# Substitution by substitution: an antibody against an eL8-family protein

The target is a ribosomal protein eL8/eL30/eS12/Gadd45 domain-containing protein from Bacillota. Its site is a mostly helical surface that mixes hydrophobic and positively charged side chains.

Target sequence: MTHCARSLQPIMNSKLNSAIGFAMKAGKLVSGDFSVEKTVRARKAKLALIDSEASDNTKDKYRSMCENAGIALIEVEELGRWIGKPGRMIAAATDEQFTTMIKRASAQE

Starting antibody Fv: VH: QITLKESGPTLVKPTQTLTLTCTFSGFSLSTDDVIISWIRQPPGKALEWLASIMWSDAKMYNPSLKSRLTVTKDTSKNQVVLTMTNMDPVDTATYYCARLDNFILSYWGQGTLVTVSS VL: DIQMTQSPSSLSTSVGDRVTITCRASQDIGRFLAWYQQKPGKAPKLLIYDASTLQSGVASRFSGSGSGTDFTFTISSLQPEDVATYFCQQDDKFPLTFGQGTKLEIK

The two are predicted to dock like this:
Amino acid sequence: MTHCARSLQPIMNSKLNSAIGFAMKAGKLVSGDFSVEKTVRARKAKLALIDSEASDNTKDKYRSMCENAGIALIEVEELGRWIGKPGRMIAAATDEQFTTMIKRASAQE
Amino acid sequence: QITLKESGPTLVKPTQTLTLTCTFSGFSLSTDDVIISWIRQPPGKALEWLASIMWSDAKMYNPSLKSRLTVTKDTSKNQVVLTMTNMDPVDTATYYCARLDNFILSYWGQGTLVTVSS
Amino acid sequence: DIQMTQSPSSLSTSVGDRVTITCRASQDIGRFLAWYQQKPGKAPKLLIYDASTLQSGVASRFSGSGSGTDFTFTISSLQPEDVATYFCQQDDKFPLTFGQGTKLEIK
């Protein structure tokens, strides 16, 4: 997995991206296909995030899964970059505070 | 340019509540994507992270101290406030506020020594 | 929580010498590691982030390497102004955690 270089200047470029990063480092975000499916099936996911460049098949899978679970699915550009795991296409938030933060940030963008 | 400064009492008695204010300039919580953190250092010992607060009001606390800590912000005053209850002599330390840039502690205040004794 | 173990705890060496300090994380933290310099009575100063990236304005004699669990900080040629305590810090996960520090002196 290729390391994603960080920049100290500028600071995180948008409220959505910094919210996702904070949630990840706070242990409130799981990522990757297996972990996200497990978390949604366990009814612990409150929100899912999907990379805008995910395949149509992957997007359809998670749209159905999130609809069945009654949770929102938000498309995010460069998701893997903002969670510090390049190549990851899917993540799920497991905490209400961080879910609210991410939803608010997404609505403003 | 970017500065942070800690203010508050330098001497507290055991069981008292400590309130520290971080006042910063050169950036704003309302317009910048920053996190303000509180870190302490007992004399001659390692630094210990206490709490972080984000522009969105999202917060994280050190689990070992979570029941004693509250962090709040006042965006209009460029201030972040730390409250720590039930102070004990082992809490004697220099307390720093710092700004995280992409989760790296790039800018630090000068620190304020808080002594907890009778 | 991720524990950061740093060695040696202190080091005394001569001007011009190469200095090496190591830091070990209790679990894989990728490259989410920073190095700080702290002089007595002063706040820490960031030297290196992302294990090996030199902060702007920091002298080129400072360098860092490593990934995963084992990290190394190097001063290629010790200068008198480098007398300080040096410590690592991980930013992979909260709680943010710090090494115990290495006190560097010139003999």
């Amino acid at each position: 997995m290729t390391h994603c270089a960080r920049s100290l200047q500028p600071i995180m470029n948008s409220k959505l991206n910094s919210a996702i990063g904070f949630a990840m480092k706070a242990g409130k975000l799981v990522s990757g296909d297996f972990s996200v499916e497990k978390t949604v099936r366990a009814r612990k996911a409150k929100l899912a995030l999907i990379d805008s460049e995910a395949s149509d098949n992957t997007k359809d899978k998670y749209r159905s899964m999130c609809e069945n679970a009654g949770i929102a699915l938000i498309e995010v550009e460069e998701l893997g970059r903002w969670i510090g795991k390049p190549g990851r296409m899917i993540a799920a938030a497991t905490d209400e505070q961080f879910t609210t933060m991410i939803k608010r940030a997404s609505a403003q963008e | 340019q970017i500065t942070l400064k800690e203010s508050g009492p330098t001497l507290v008695k055991p069981t008292q509540t400590l309130t520290l204010t971080c006042t910063f300039s050169g950036f704003s919580l309302s317009t910048d994507d920053v996190i303000i953190s509180w870190i302490r250092q007992p004399p001659g010992k390692a630094l210990e992270w206490l709490a972080s607060i984000m522009w969105s009001d999202a917060k994280m606390y050190n689990p070992s101290l979570k029941s004693r800590l509250t962090v709040t912000k006042d965006t209009s005053k460029n201030q972040v406030v730390l409250t720590m209850t039930n102070m004990d002599p082992v809490d004697t330390a220099t307390y720093y506020c710092a700004r995280l840039d992409n989760f790296i502690l790039s800018y630090w205040g000068q620190g304020t020594l808080v002594t907890v004794s009778s | 929580d991720i524990q950061m173990t740093q060695s040696p705890s202190s080091l005394s060496t001569s001007v011009g010498d190469r200095v090496t300090i190591t830091c070990r994380a209790s679990q894989d933290i990728g490259r989410f590691l920073a190095w700080y310099q702290q002089k007595p009575g002063k706040a820490p100063k960031l030297l290196i982030y992302d294990a090996s990236t030199l902060q702007s304005g920091v002298a080129s004699r400072f360098s860092g390497s490593g990934s995963g669990t084992d990290f190394t900080f190097t001063i290629s040629s010790l200068q008198p102004e480098d007398v300080a305590t040096y410590f690592c810090q991980q930013d992979d996960k909260f709680p943010l955690t710090f090494g115990q520090g290495t006190k560097l002196e010139i003999k």

All structures and effects on binding here are computed, not measured. H: and L: mark the antibody's heavy and light chains, each numbered sequentially, and unprefixed residues belong to the target. Each mutant is built on and compared with the best design so far, and its substitutions carry forward only where stated.

## 1. H:F103K + L:K93Y

H:F103 in CDR-H3 rests against M12, G21, F22 and K25, while L:K93 in CDR-L3 grazes K25. What do lysine and tyrosine do here?

Prediction: The pair is expected to hurt badly. No reliable binding pose emerges. Burying a positive charge near K25 may be responsible, though neither substitution is tested alone.

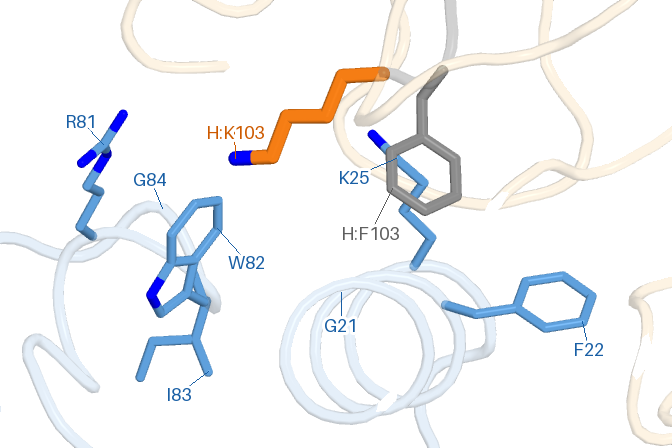
H:F103K near G21, F22 and K25, with the old side chain gray, the new one orange and target residues blue. Dashes in these pictures mark polar contacts in a single prediction; a bond that most other predictions lack is treated as absent in the text.

## 2. H:K59L + H:S106F

H:K59 in CDR-H2 skims Q97 and F98, and H:S106 in CDR-H3 just reaches the target's L8. What if both become hydrophobic?

Prediction: Little change is expected. H:L59 remains peripheral, and H:F106 takes over contact with L8 from H:I104, perhaps an even trade.

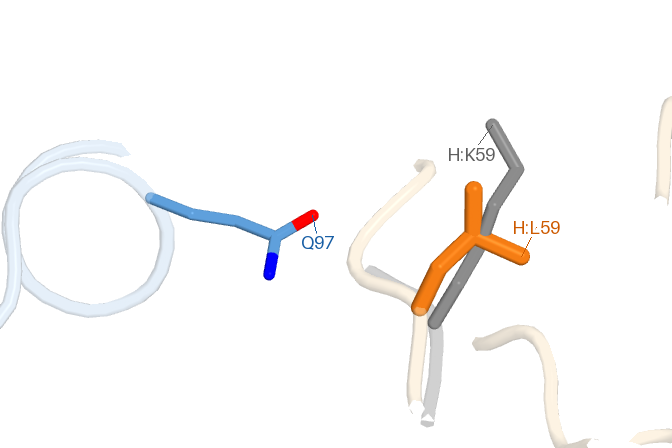
H:K59L beside Q97.

## 3. L:D92E + L:K93R

Both CDR-L3 residues only brush K25. How do longer side chains of the same charges fare?

Prediction: They are expected to help, and both carry forward. Each still only brushes K25, so the contacts leave the gain unexplained.

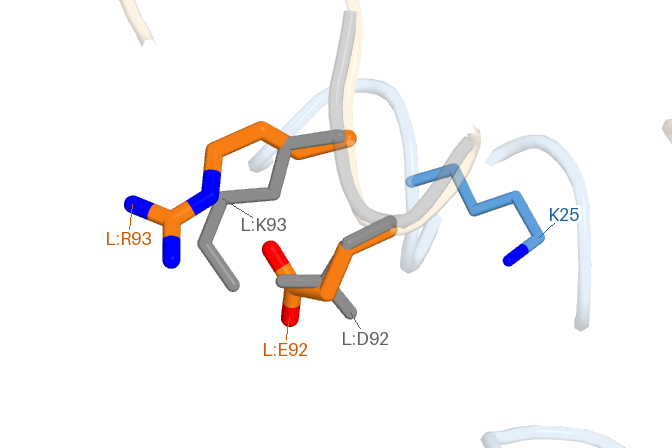
L:D92E + L:K93R beside K25.

## 4. H:A58R + H:M60L

In CDR-H2, H:A58 lies against F22, Q97 and M101, and H:M60 against F22, A26 and F98. What happens with arginine and leucine?

Prediction: This mutant is expected to hurt binding. H:R58 adds contact with F98, a salt bridge to D95 and a hydrogen bond to Q97. However, H:L60 misses F98, H:K59 loses a backbone hydrogen bond to Q97, and L:F94 leaves A26. The new polar contacts apparently cannot repay the disturbed fit.

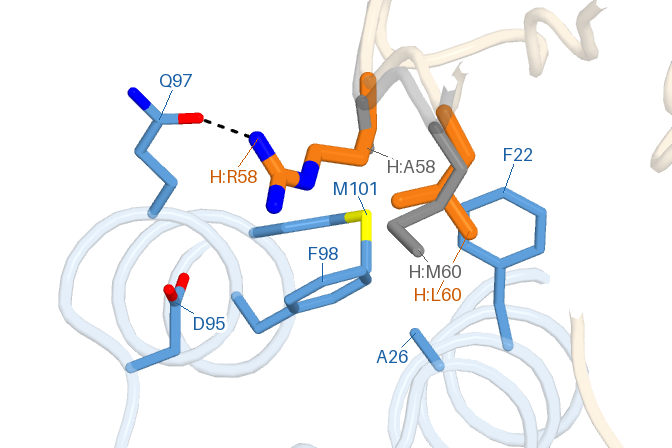
H:A58R + H:M60L among F22, A26, D95, Q97, F98 and M101.

## 5. H:I35F

H:I35 in CDR-H1 leans on F22. What does an aromatic ring do in its place?

Prediction: It is expected to hurt. The ring meets F22 but finds no new partner, suggesting that extra bulk fits poorly.

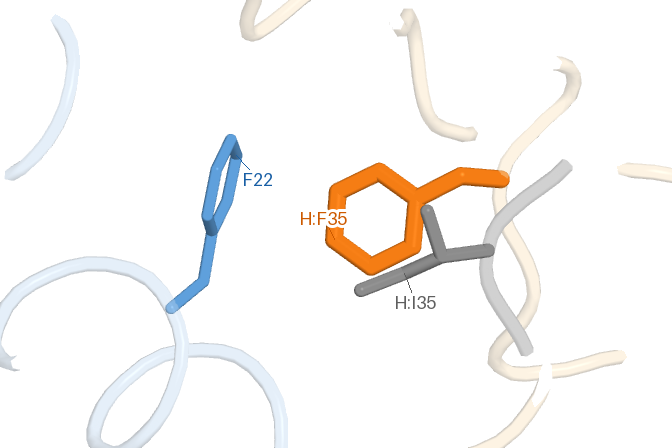
H:I35F beside F22.

## 6. H:I35P

What if that same isoleucine on F22 becomes proline?

Prediction: Proline is expected to help, and it joins the best design so far. It still meets F22, and H:D33 gains a salt bridge to K15, although H:M54 leaves S18 and H:A58 leaves F22. A compact, rigid residue may position the loop more favorably.

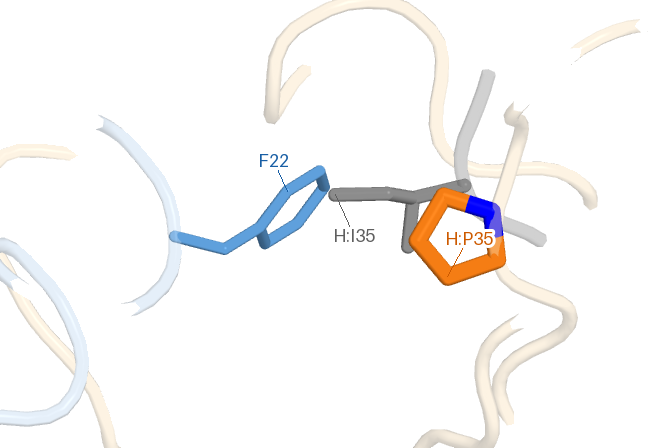
H:I35P beside F22.

## 7. H:P35W + H:K59Y

H:P35 touches F22, and the backbone of H:K59 hydrogen-bonds to Q97. How do two large aromatics fare?

Prediction: They are expected to hurt severely. The antibody has no dependable pose. Crowding at H:35 would agree with mutant 5, but the tyrosine may contribute.

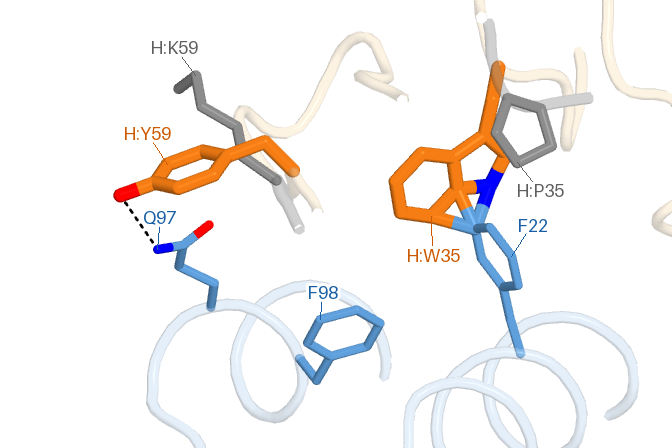
H:P35W + H:K59Y with F22, Q97 and F98.

## 8. H:M54V

H:M54 in CDR-H2 spans F22 and M101. What does valine change?

Prediction: The substitution is expected to hurt. Valine keeps F22 but loses M101, probably because its short, branched side chain lacks methionine's reach.

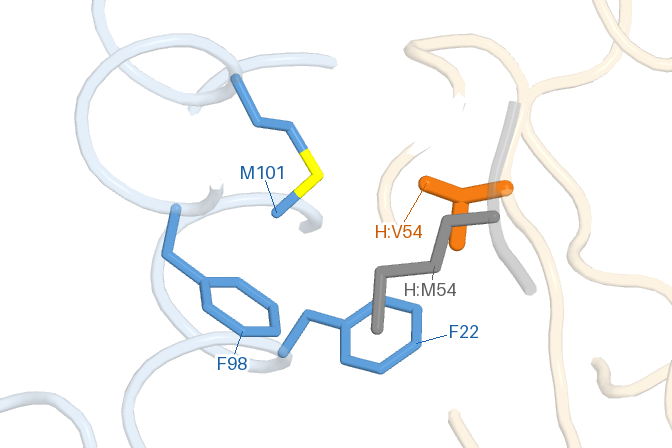
H:M54V with F22, F98 and M101.

## 9. L:D50S

L:D50 in CDR-L2 pairs with R6 in the starting design, but has no consistent partner in the best design so far. What follows from removing its charge?

Prediction: Binding is expected to stay about the same. Serine also lacks a lasting contact, so there is probably little to lose.

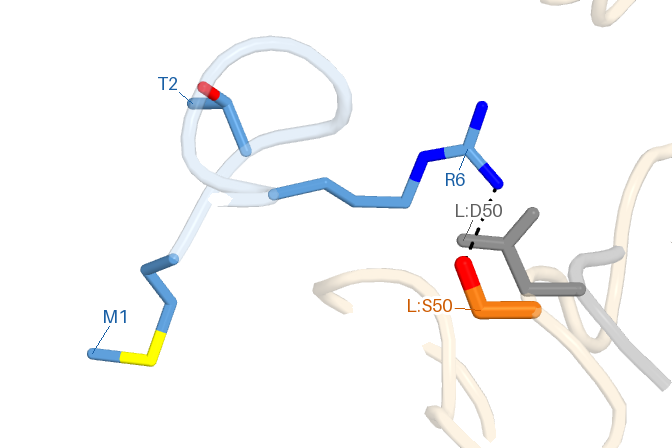
L:D50S with M1, T2 and R6.

## 10. H:N102S + H:F103P

H:N102 has no stable contact, while H:F103 covers G21, F22 and K25. What do serine and proline do in CDR-H3?

Prediction: Together they are expected to hurt. The antibody shifts, H:P103 merely grazes R81, and contacts with K15 and Q97 disappear elsewhere. Losing the ring is a plausible cause, though it is not isolated.

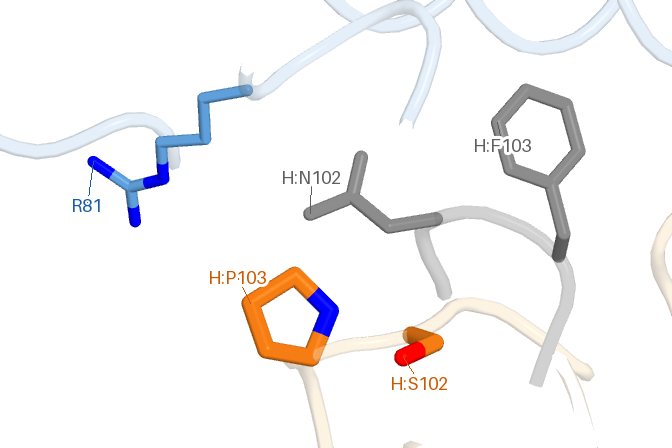
H:N102S + H:F103P near R81, with the old binder laid onto the new pose.

## 11. H:S56E + L:F32D

H:S56 in CDR-H2 touches M101, and L:F32 in CDR-L1 skims K25. What if both become acidic?

Prediction: The pair is expected to help, and both are kept. H:E56 retains M101 and forms a salt bridge with R104, while L:D32 forms one with K25. The pose adjusts: H:W55 gains S18 and F22, and H:N102 hydrogen-bonds to N13, although H:D33 loses its bridge to K15. Complementary charge probably contributes, but the credit cannot be divided.

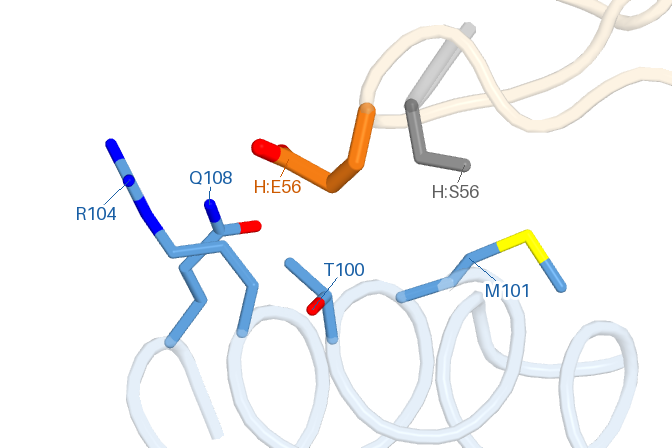
H:S56E with T100, M101, R104 and Q108.

## 12. H:P35L + H:E56Y

H:P35 sits on F22, and H:E56 touches M101 and pairs with R104. How do leucine and tyrosine compare?

Prediction: They are expected to hurt greatly. H:L35 keeps F22, and H:Y56 trades the salt bridge for a hydrogen bond to Q108. The antibody moves, taking H:W55 and H:L100 off F22. Lost charge pairing and added bulk could both matter.

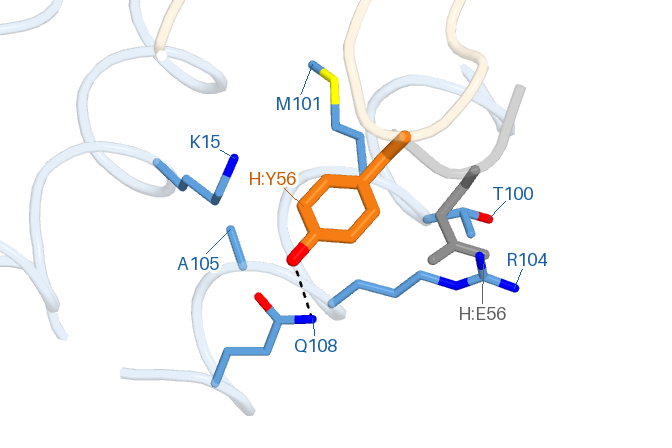
H:E56Y with M101, R104 and Q108.

## 13. H:M54E + H:F103Y

H:M54 now contacts F22 and F98, and H:F103 lies on G21, F22 and K25. What does added polarity do?

Prediction: It is expected to hurt sharply. H:Y103 adds hydrogen bonds to the backbone of S18 and F22, and H:E54 meets F22 and M101, but H:W55 loses K15, S18 and F22. Stripping water from polar groups, especially a carboxylate, may cost more than the new bonds return.

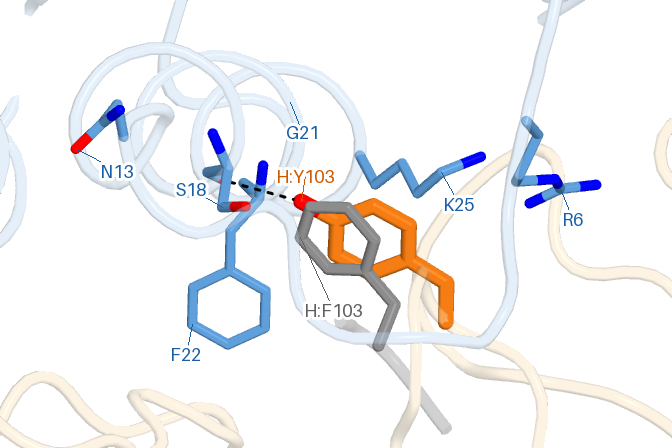
H:F103Y with S18, G21, F22 and K25.

## 14. H:F103L + L:F94R

H:F103 shares F22 and K25 with L:F94 of CDR-L3, which also touches A26 and hydrogen-bonds to K25, backbone to backbone. What happens when both rings are replaced?

Prediction: This is expected to hurt a great deal. No convincing pose remains. Leucine may cover the patch less well, and arginine may be repelled by K25.

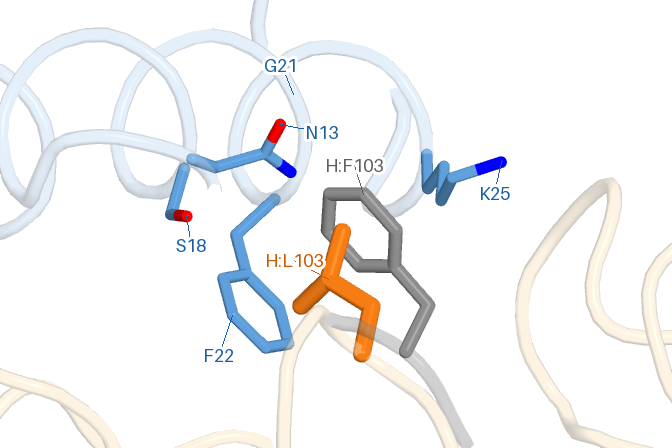
H:F103L near G21, F22 and K25, with the mutant laid onto the earlier design's pose.

## 15. H:A58L + L:T53I

H:A58 touches Q97, while L:T53 in CDR-L2 has no regular partner. What do larger hydrophobic residues bring?

Prediction: These substitutions are expected to hurt. H:L58 adds F98 and M101, and L:I53 reaches A5, but H:M54 and H:M60 lose F98 and H:K59 loses its bond to Q97. As in mutant 4, bulk at H:58 may displace its neighbors.

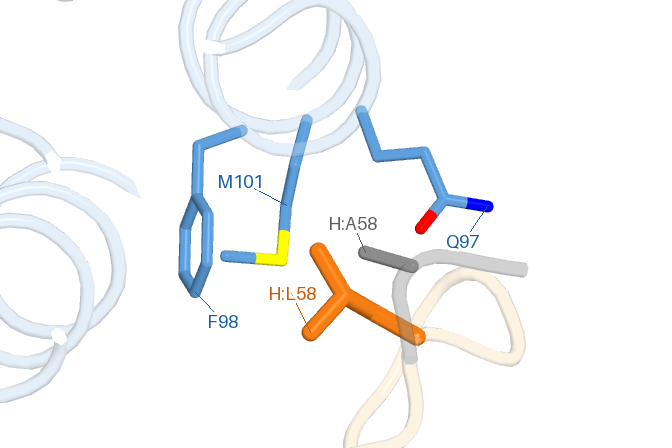
H:A58L with Q97, F98 and M101.

## 16. L:E92D

L:E92 lightly contacts K25. What does restoring aspartate do?

Prediction: No appreciable change is expected. The contact stays marginal. This hints that L:K93R matters more in mutant 3.

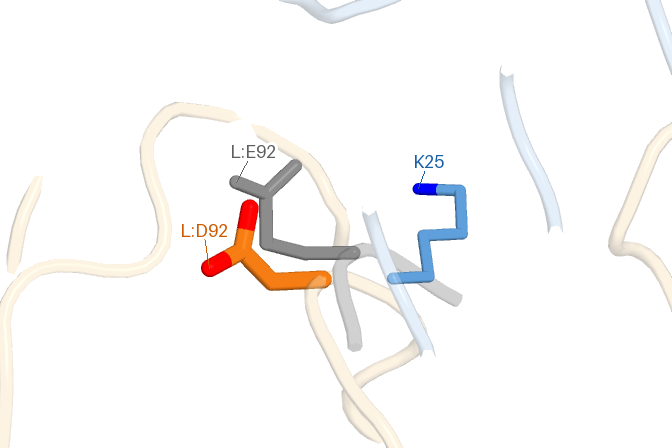
L:E92D beside K25.

## 17. H:P35A + L:T53V

H:P35 rests on F22, and L:T53 makes no lasting contact. How do alanine and valine fare?

Prediction: The combination is expected to hurt. H:A35 keeps F22 and L:V53 finds no steady partner, while H:N102 loses N13 and H:E56 lies less closely against R104. Losing proline's rigidity may alter how the antibody sits, though valine cannot be excluded.

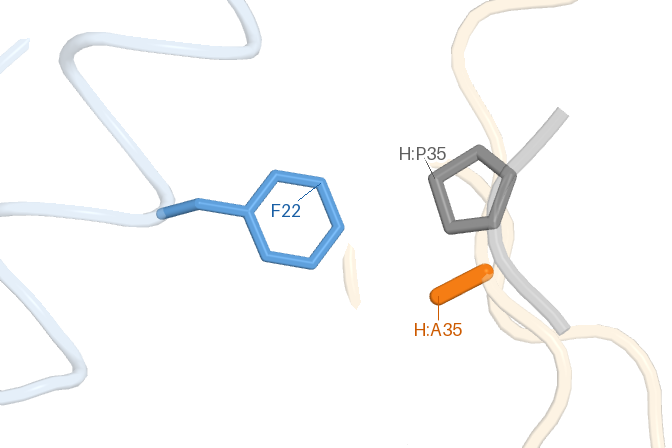
H:P35A beside F22.

## What this target wants

The best design overall is mutant 11, carrying H:I35P + H:S56E + L:F32D + L:D92E + L:K93R. It is predicted to bind far better than the start, with a confidently modelled interface.

Final sequence: VH: QITLKESGPTLVKPTQTLTLTCTFSGFSLSTDDVPISWIRQPPGKALEWLASIMWEDAKMYNPSLKSRLTVTKDTSKNQVVLTMTNMDPVDTATYYCARLDNFILSYWGQGTLVTVSS VL: DIQMTQSPSSLSTSVGDRVTITCRASQDIGRDLAWYQQKPGKAPKLLIYDASTLQSGVASRFSGSGSGTDFTFTISSLQPEDVATYFCQQDERFPLTFGQGTKLEIK

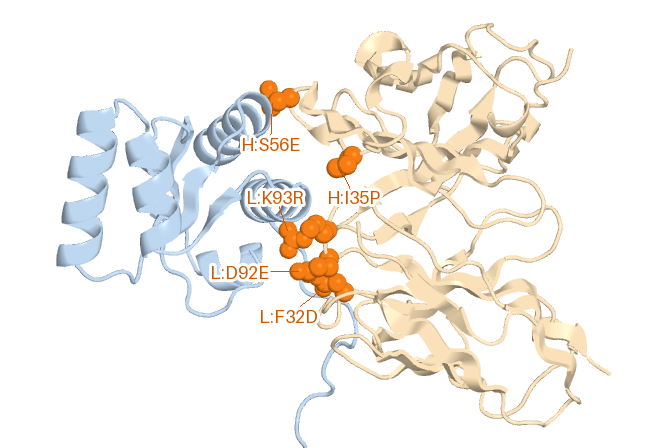
The final complex, with the target pale blue, the binder pale orange and side chains that differ from the start as orange spheres.

The predictions favor a hydrophobic core over F22 and nearby A26, F98 and M101. Aromatic H:W55, H:F103 and L:F94 build it, together with flexible H:M54 and H:M60. At H:35, compact proline fares best among the residues tried.

Around that core, they favor acidic H:E56 and L:D32, introduced together, facing R104 and K25. Backbone hydrogen bonds link H:K59 to Q97 and both L:D91 and L:F94 to K25, while H:N102 bonds to N13. Arginine at L:93 may contribute despite little direct contact.

The predictions argue against bulk at H:35 and shortening H:M54 to valine. Less directly, the paired substitutions warn against enlarging H:A58, replacing the core phenylalanines or placing charge on the hydrophobic patch.